Side-chain recognition at a HicB family antitoxin

The site on this HicB family antitoxin, from a Pyrinomonadaceae bacterium, posed a mixed chemical problem. A helix and a neighbouring loop and strand offered small nonpolar side chains, exposed backbone and charges of both signs. A partner had to cover the nonpolar surface while satisfying the polar groups around it.

Target sequence: MNAAQYTYEAMWSEEERTFIARVTEFPSLAARGDSRGSSLRSLRRVVDAVVKDLAKSGEEIPEPSNGNKRGKK

The starting design, a 75-residue minibinder: SEEELEELAERLKEKYKDRDDVASAVYNILEAFGASPEKRRESFRTLLHFLRAFYEEDPDPEIEEAIRILEELLA

Backbone model:
């Protein structure tokens, strides 16, 4: 499972004065950055790490919510 | 032992403030203390996976302790 297929978004937080990136498939994760791009890169690193450990443990890895998987059906 | 995790997370936040991915993960742990018990467990489980993966690349004793505490809380 490639973390690039997950649904990411980054939004400016007026309260925190920073960009906050979140990923739909891991709702408890967020990453912060000085720019939209840096917050998304940071989040991608966190997601990559989590997925790596899940696969190593043999645990279920969340499916991408966008439905664009190779071999659909 | 949640108090121990919170204190440790504050130290890790400062220690890794130049690592956006680690800092974000630690911040998520701190936010979890303000969440419902159900969401808190979900956050802890997810962040445990992150910390385990990070520890393999940087075997920091404080990261190891955070992993241990999370494992106890999720047991």
């Amino acid at each position: 499972m490639n973390a690039a297929q997950y649904t990411y978004e980054a939004m400016w937080s007026e309260e925190e004065r920073t960009f906050i990136a979140r990923v739909t498939e891991f709702p408890s994760l967020a990453a912060r950055g000085d720019s939209r791009g840096s917050s998304l890169r940071s989040l991608r690193r966190v997601v990559d790490a989590v997925v790596k450990d899940l696969a190593k443990s043999g645990e279920e890895i969340p499916e991408p919510s966008n439905g664009n998987k190779r071999g659909k059906k | 032992s949640e108090e121990e995790l919170e204190e440790l997370a504050e130290r890790l936040k400062e220690k890794y403030k130049d690592r956006d991915d680690v800092a974000s993960a630690v911040y998520n742990i701190l936010e979890a203390f303000g969440a419902s018990p159900e969401k808190r467990r979900e956050s802890f489980r997810t962040l445990l996976h992150f910390l385990r993966a990070f520890y393999e690349e940087d075997p920091d004793p404080e990261i190891e302790e955070a992993i241990r505490i999370l494992e106890e809380l999720l047991a």

All structures and changes in binding described here were computed, and none was measured. Each candidate was made from the best design so far, the parent, and compared with it. Mutations always refer to the binder.

1. Lys39Glu/Thr46Asp/His49Arg made predicted affinity fall sharply, leaving no reliable pose. In the parent's third helix, Thr46 lay against target Leu29 and Val50, while His49 touched Val50 and Leu54 and hydrogen-bonded to Asp53. Position 39 had no lasting contact. Placing charges against nonpolar surface was probably costly.

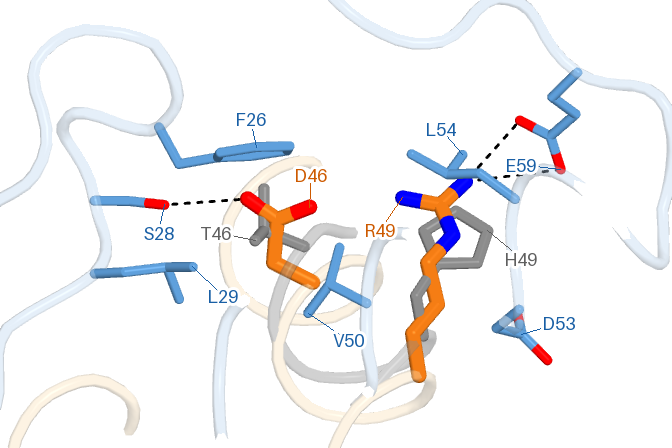
His49Arg and Thr46Asp near target Leu29, Val50 and Asp53, with old side chains gray, new ones orange and target residues blue. Each close-up shows one of several predicted models, with close polar atoms joined by dashes; only those that persist from model to model count as bonds in the text.

2. Asn28Gln/Ala53Gly came out behind in the prediction. In the second helix, Gln28 preserved asparagine's packing on target Leu29 and Ala30 and its bond to the Ala30 backbone. Gly53 lost the contact with target Ala49, making the missing methyl group the likelier cause.

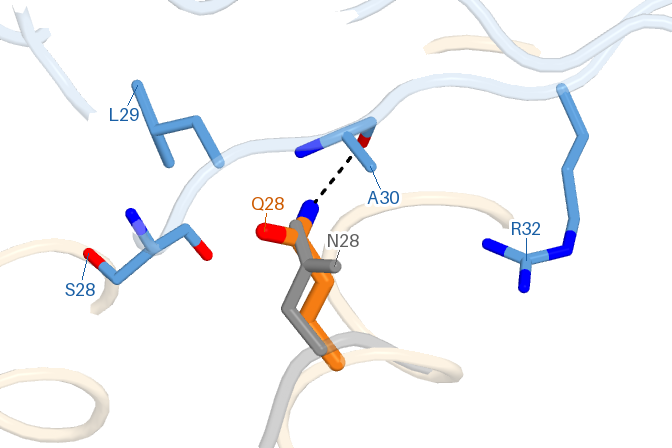
Asn28Gln beside target Leu29 and Ala30.

3. Ser43Thr/Arg52Met/Glu57Asp left predicted affinity about level, and the parent was retained. Thr43, like serine, only grazed target Ser28, and Met52 largely withdrew from target Asp53. Asp57 gained a salt bridge to target Lys52 while binder Glu31 lost one to Arg32, so gains and losses may have cancelled.

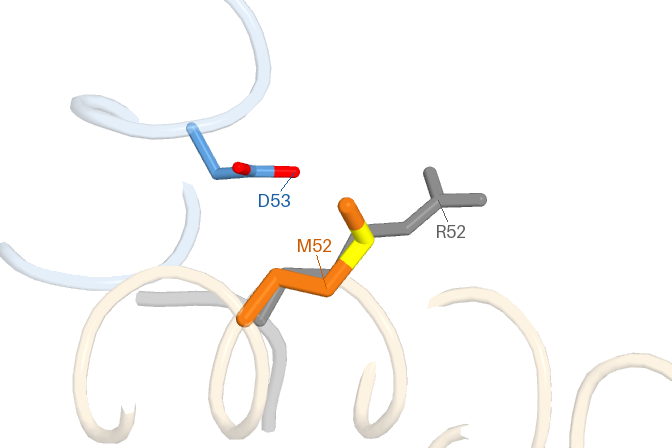
Arg52Met beside target Asp53.

4. With Gly34Ser/Thr46Gly, the modelled interaction got weaker. Neither residue at position 34 engaged the target, and Gly46 scarcely reached target Leu29 and Val50. Uncovering that patch probably outweighed a new salt bridge from binder Glu31 to target Arg22.

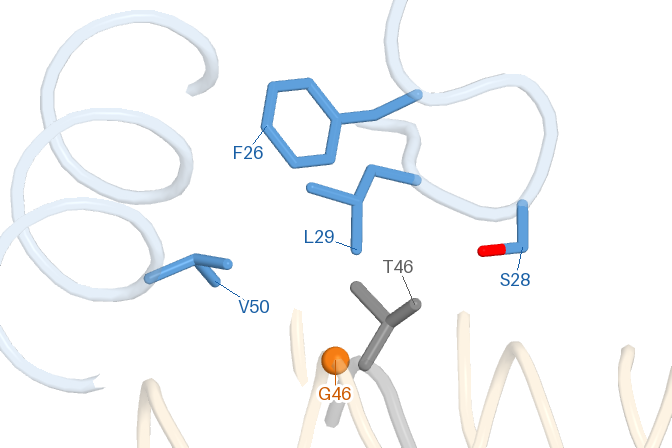
Thr46Gly near target Leu29 and Val50.

5. Asn28Ile/Thr46Leu made no appreciable difference to predicted binding and was not kept. Ile28 packed as asparagine had but could not bond to the target's Ala30 backbone. Leu46 kept target Leu29 and exchanged Val50 for Phe26. Binder Tyr27 gained contact with Ala30, and Glu31 lost its bridge to Arg32. Added nonpolar contact may have merely offset the polar losses.

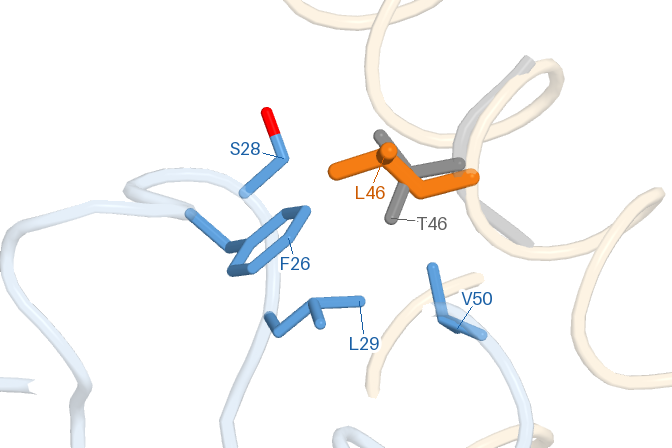
Thr46Leu among target Phe26, Leu29 and Val50.

6. Asn28Leu/Glu31Tyr was predicted to diminish binding. Leu28 touched target Leu29 but lost both packing and hydrogen bonding to Ala30. Tyr31 gave up the salt bridge to target Arg32 and found no replacement. The backbone hydrogen bond between binder Asp20 and target Ser42 also disappeared.

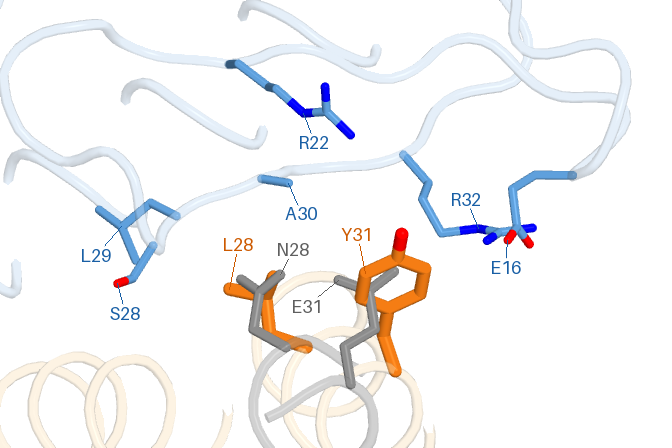
Asn28Leu and Glu31Tyr near target Leu29, Ala30 and Arg32.

7. Ser24Val/Asn28Leu drew level with the parent in the prediction and did not replace it. Val24 lost serine's bond to the target's Arg32 backbone but added Val46 to its contact with Ala31. Leu28 lay on target Ser28 and Leu29. Since leucine was tolerated here, suspicion for the previous loss shifted toward Tyr31.

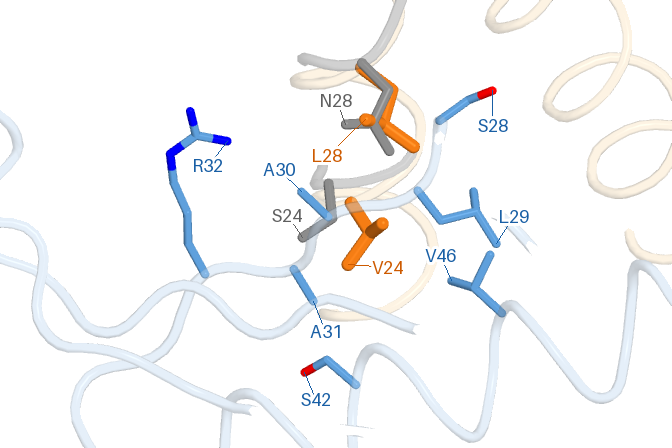
Ser24Val and Asn28Leu near target Leu29, Ala31, Arg32 and Val46.

8. Predicted affinity rose with Glu31Asp/Leu47Gly, which became the parent. Glu31 had paired with target Arg32 but also sat near the like-charged Glu16; the shorter Asp31 did neither steadily in this model. Gly47 gave up a marginal contact with target Leu29, and binder Thr46 gained a hydrogen bond to Ser28. That bond or the eased repulsion could have helped.

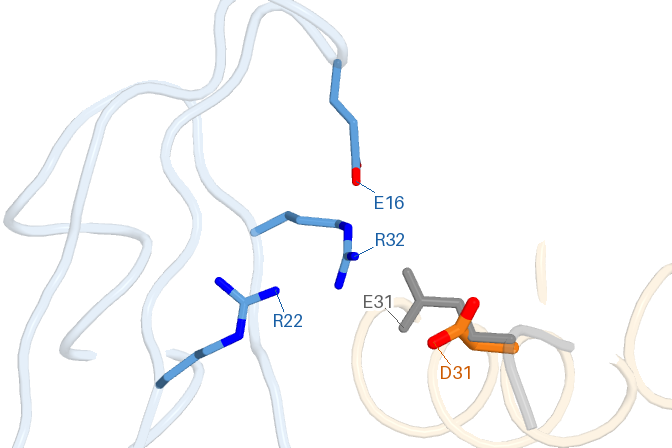
Glu31Asp near target Glu16, Arg22 and Arg32.

9. Ala9Val/Ser24Asn/Tyr27Leu was predicted to boost binding and was carried forward. Asn24 retained serine's contact with target Ala31 and its bond to the Arg32 backbone, and its amide, able to both donate and accept, plausibly helped by adding a hydrogen bond to Ser42. Leu27 lay against target Arg32 as tyrosine had, and binder Ala25 now met Val46. Position 9 stayed outside the interface.

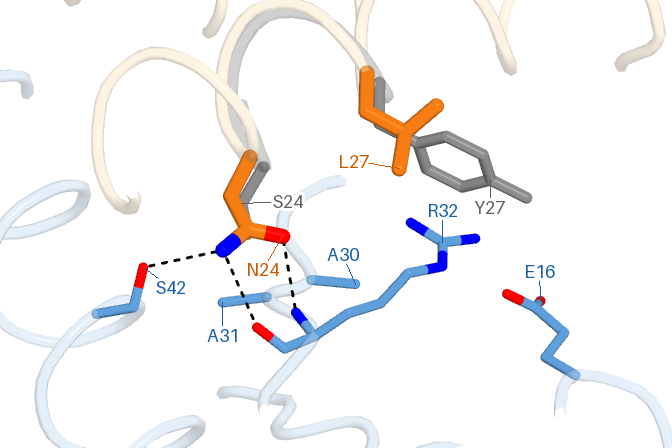
Ser24Asn and Tyr27Leu near target Ala31, Arg32 and Ser42.

10. Arg45Pro/Ala53Ile came out far behind in the prediction, without a dependable pose. Binder Arg45 had only brushed target Glu59, but proline could have disrupted the third helix. Branched isoleucine may also have been too large where alanine had fitted against target Ala49.

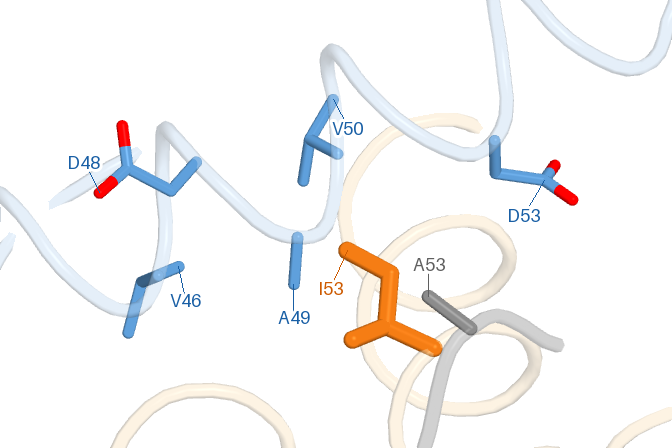
Ala53Ile, laid onto the earlier design's pose, near target Val46, Ala49 and Asp53.

11. The modelled interaction became much weaker with Leu27Ala/Glu42Ile/Arg45Ser, and no convincing pose emerged. The replaced side chains had rested on target Arg32 and Ser28 and grazed Glu59, respectively. Loosening several edge contacts together may have been too much.

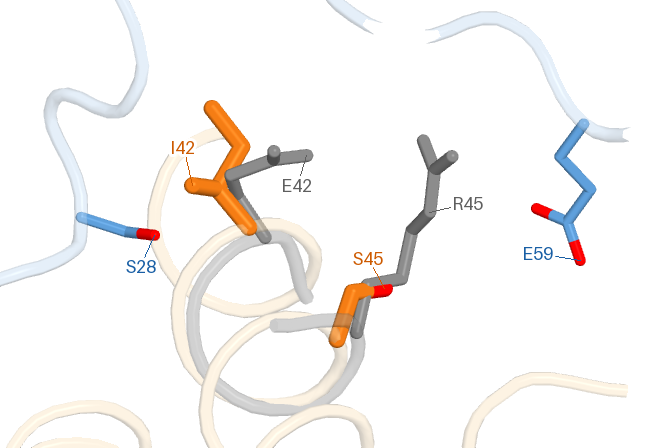
Glu42Ile and Arg45Ser, laid onto the earlier design's pose, near target Ser28 and Glu59.

12. Ala25Ser/Asp31Pro lowered predicted affinity steeply and left the pose uncertain. Serine put a hydroxyl where alanine had met target Val46. Proline removed the salt bridge that Asp31 had by then formed with target Arg32, and may have distorted the second helix.

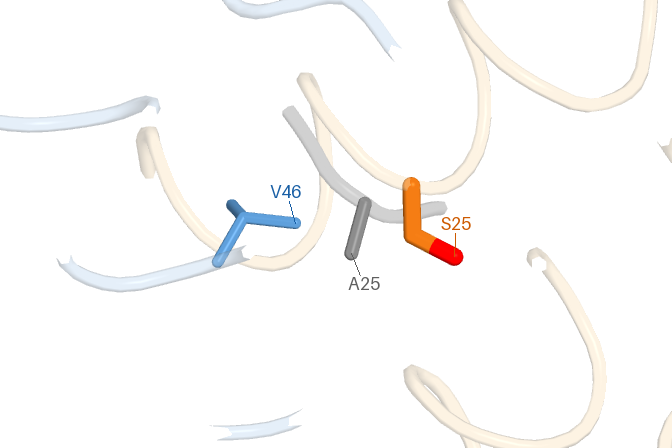
Ala25Ser beside target Val46.

13. Val26Met/Thr46Asn came out ahead in the prediction and became the parent. Position 26 made no lasting target contact before or after. Asn46 stayed on target Leu29 but lost threonine's hydrogen bond to Ser28, which binder Glu42 took up. Binder Ala25 lost contact with Val46. These exchanges did not clearly explain the gain.

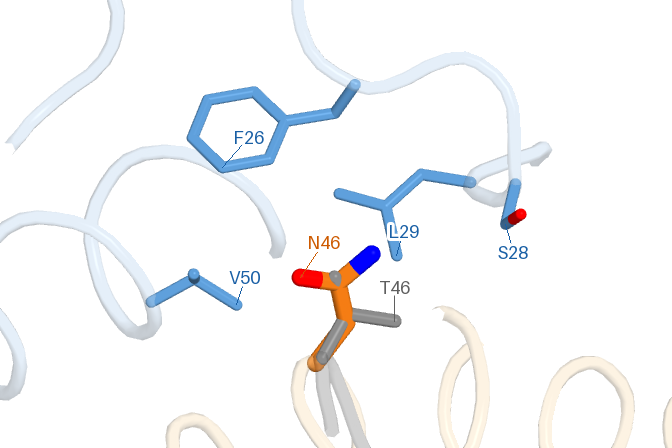
Thr46Asn near target Ser28 and Leu29.

14. Predicted affinity fell with Ser43Phe/Ala53Glu. Phe43 made fuller contact with target Ser28. Glu53 kept target Ala49, touched Lys52 and paired with Lys56, but approached the like-charged Asp53. Binder Glu56 lost its bridge to Lys52, and Leu27 its contact with Arg32. The new ion pair apparently could not cover these costs.

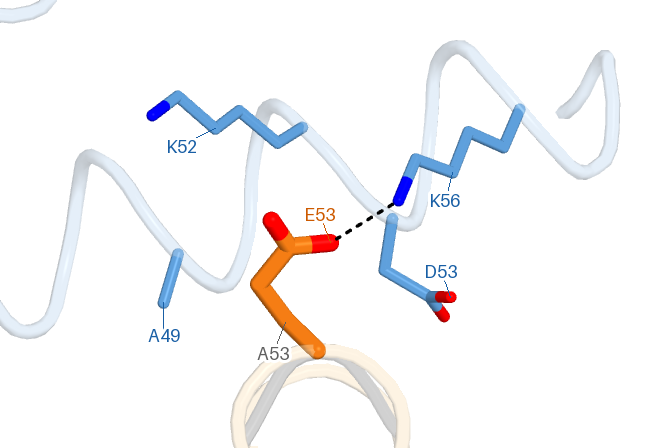
Ala53Glu among target Ala49, Lys52, Asp53 and Lys56.

15. Glu3Arg/Glu62Asp strengthened the modelled interaction and was kept. These positions, in the first and fourth helices, had no steady contact with the target in either design, so direct contacts offered no explanation.

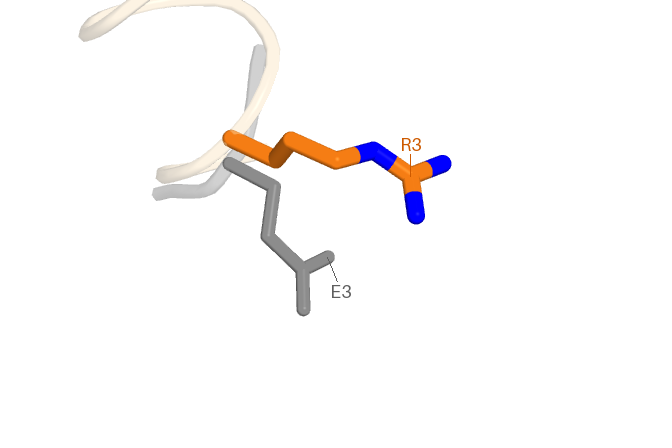
Glu3Arg, with no target residue close enough to be drawn.

16. Asp31Tyr/Glu42Leu/Phe50Leu was predicted to diminish binding greatly. Tyr31 traded the salt bridge with target Arg32 for packing on Ala30, and Leu42 barely reached Ser28. Leu50 kept target Val46 but shifted from Ala49 to Val50. Binder Asn24 and Leu27 gained packing, while Asp20 and Asp21 lost contacts with target Ser42 and Arg45. Nonpolar contact seemed a poor substitute for the polar pairings.

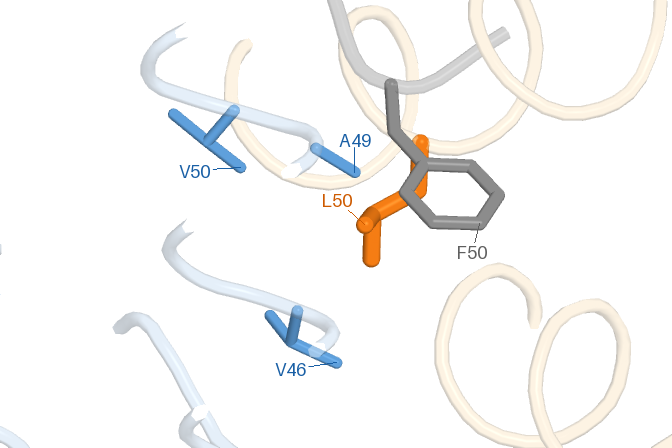
Phe50Leu near target Val46, Ala49 and Val50.

17. Arg45Gln/Ala53Leu fell far behind in the prediction. Neutral Gln45 lost the salt bridge that arginine had by then made with target Glu59. Leu53 lay on target Arg45 and Val46 instead of Ala49, suggesting that its bulk displaced the binder. Salt bridges from binder Asp31 to Arg32 and from Glu56 to Lys52 also vanished.

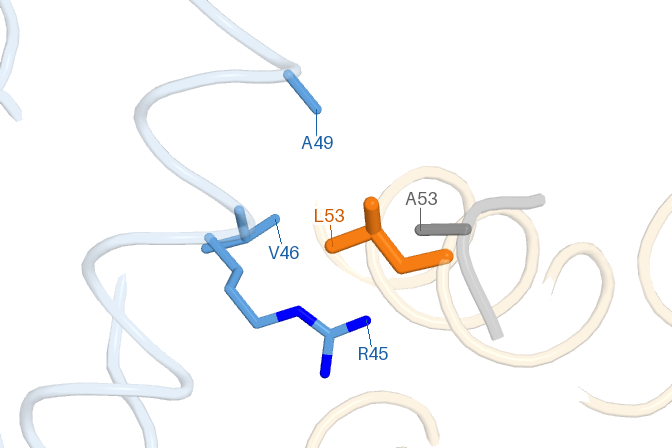
Ala53Leu near target Arg45, Val46 and Ala49, with the old binder laid onto the new pose.

The best design was candidate 15, which combined Glu3Arg/Ala9Val/Ser24Asn/Val26Met/Tyr27Leu/Glu31Asp/Thr46Asn/Leu47Gly/Glu62Asp. Its predicted binding was far stronger than the starting design's, and its interface was modelled with confidence.

Final sequence: SERELEELVERLKEKYKDRDDVANAMLNILDAFGASPEKRRESFRNGLHFLRAFYEEDPDPDIEEAIRILEELLA

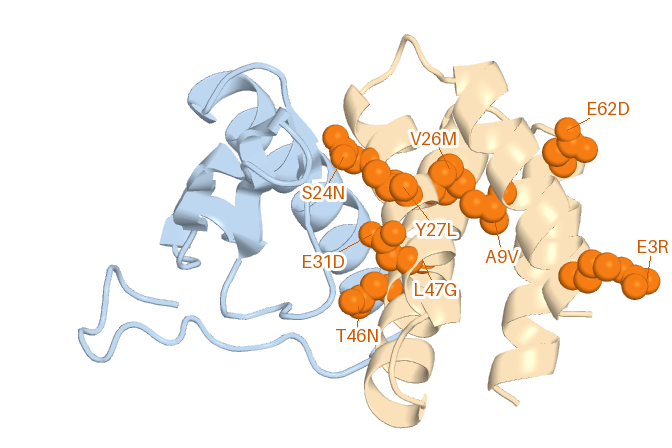
The final complex, with the target pale blue, the binder pale orange and side chains that differ from the start as orange spheres.

Because mutations came in groups, the preferences at individual positions remained inferences. On the binder's second helix, the predictions favored Asn24, bonding to target Ser42 and the Arg32 backbone, with Leu27 against Arg32 and a short acid at 31 to pair with it. Asn28 bonded to the target's Ala30 backbone, although nonpolar replacements could be tolerated. Binder Asp20 and Asp21 engaged target Ser42 and Arg45.

On the third helix, the predictions favored an uncharged side chain at 46 to cover target Leu29, His49 and Phe50 against the target helix, and alanine at 53, where every smaller or larger replacement belonged to a losing candidate. Around this core, binder Glu42 met target Ser28, Arg45 paired with Glu59, Arg52 with Asp53, and Glu56 with Lys52 and Lys56. The predictions argued against proline in either helix, tyrosine at 31, new charges on the nonpolar patch, and giving up the charged side chains at 42 and 45.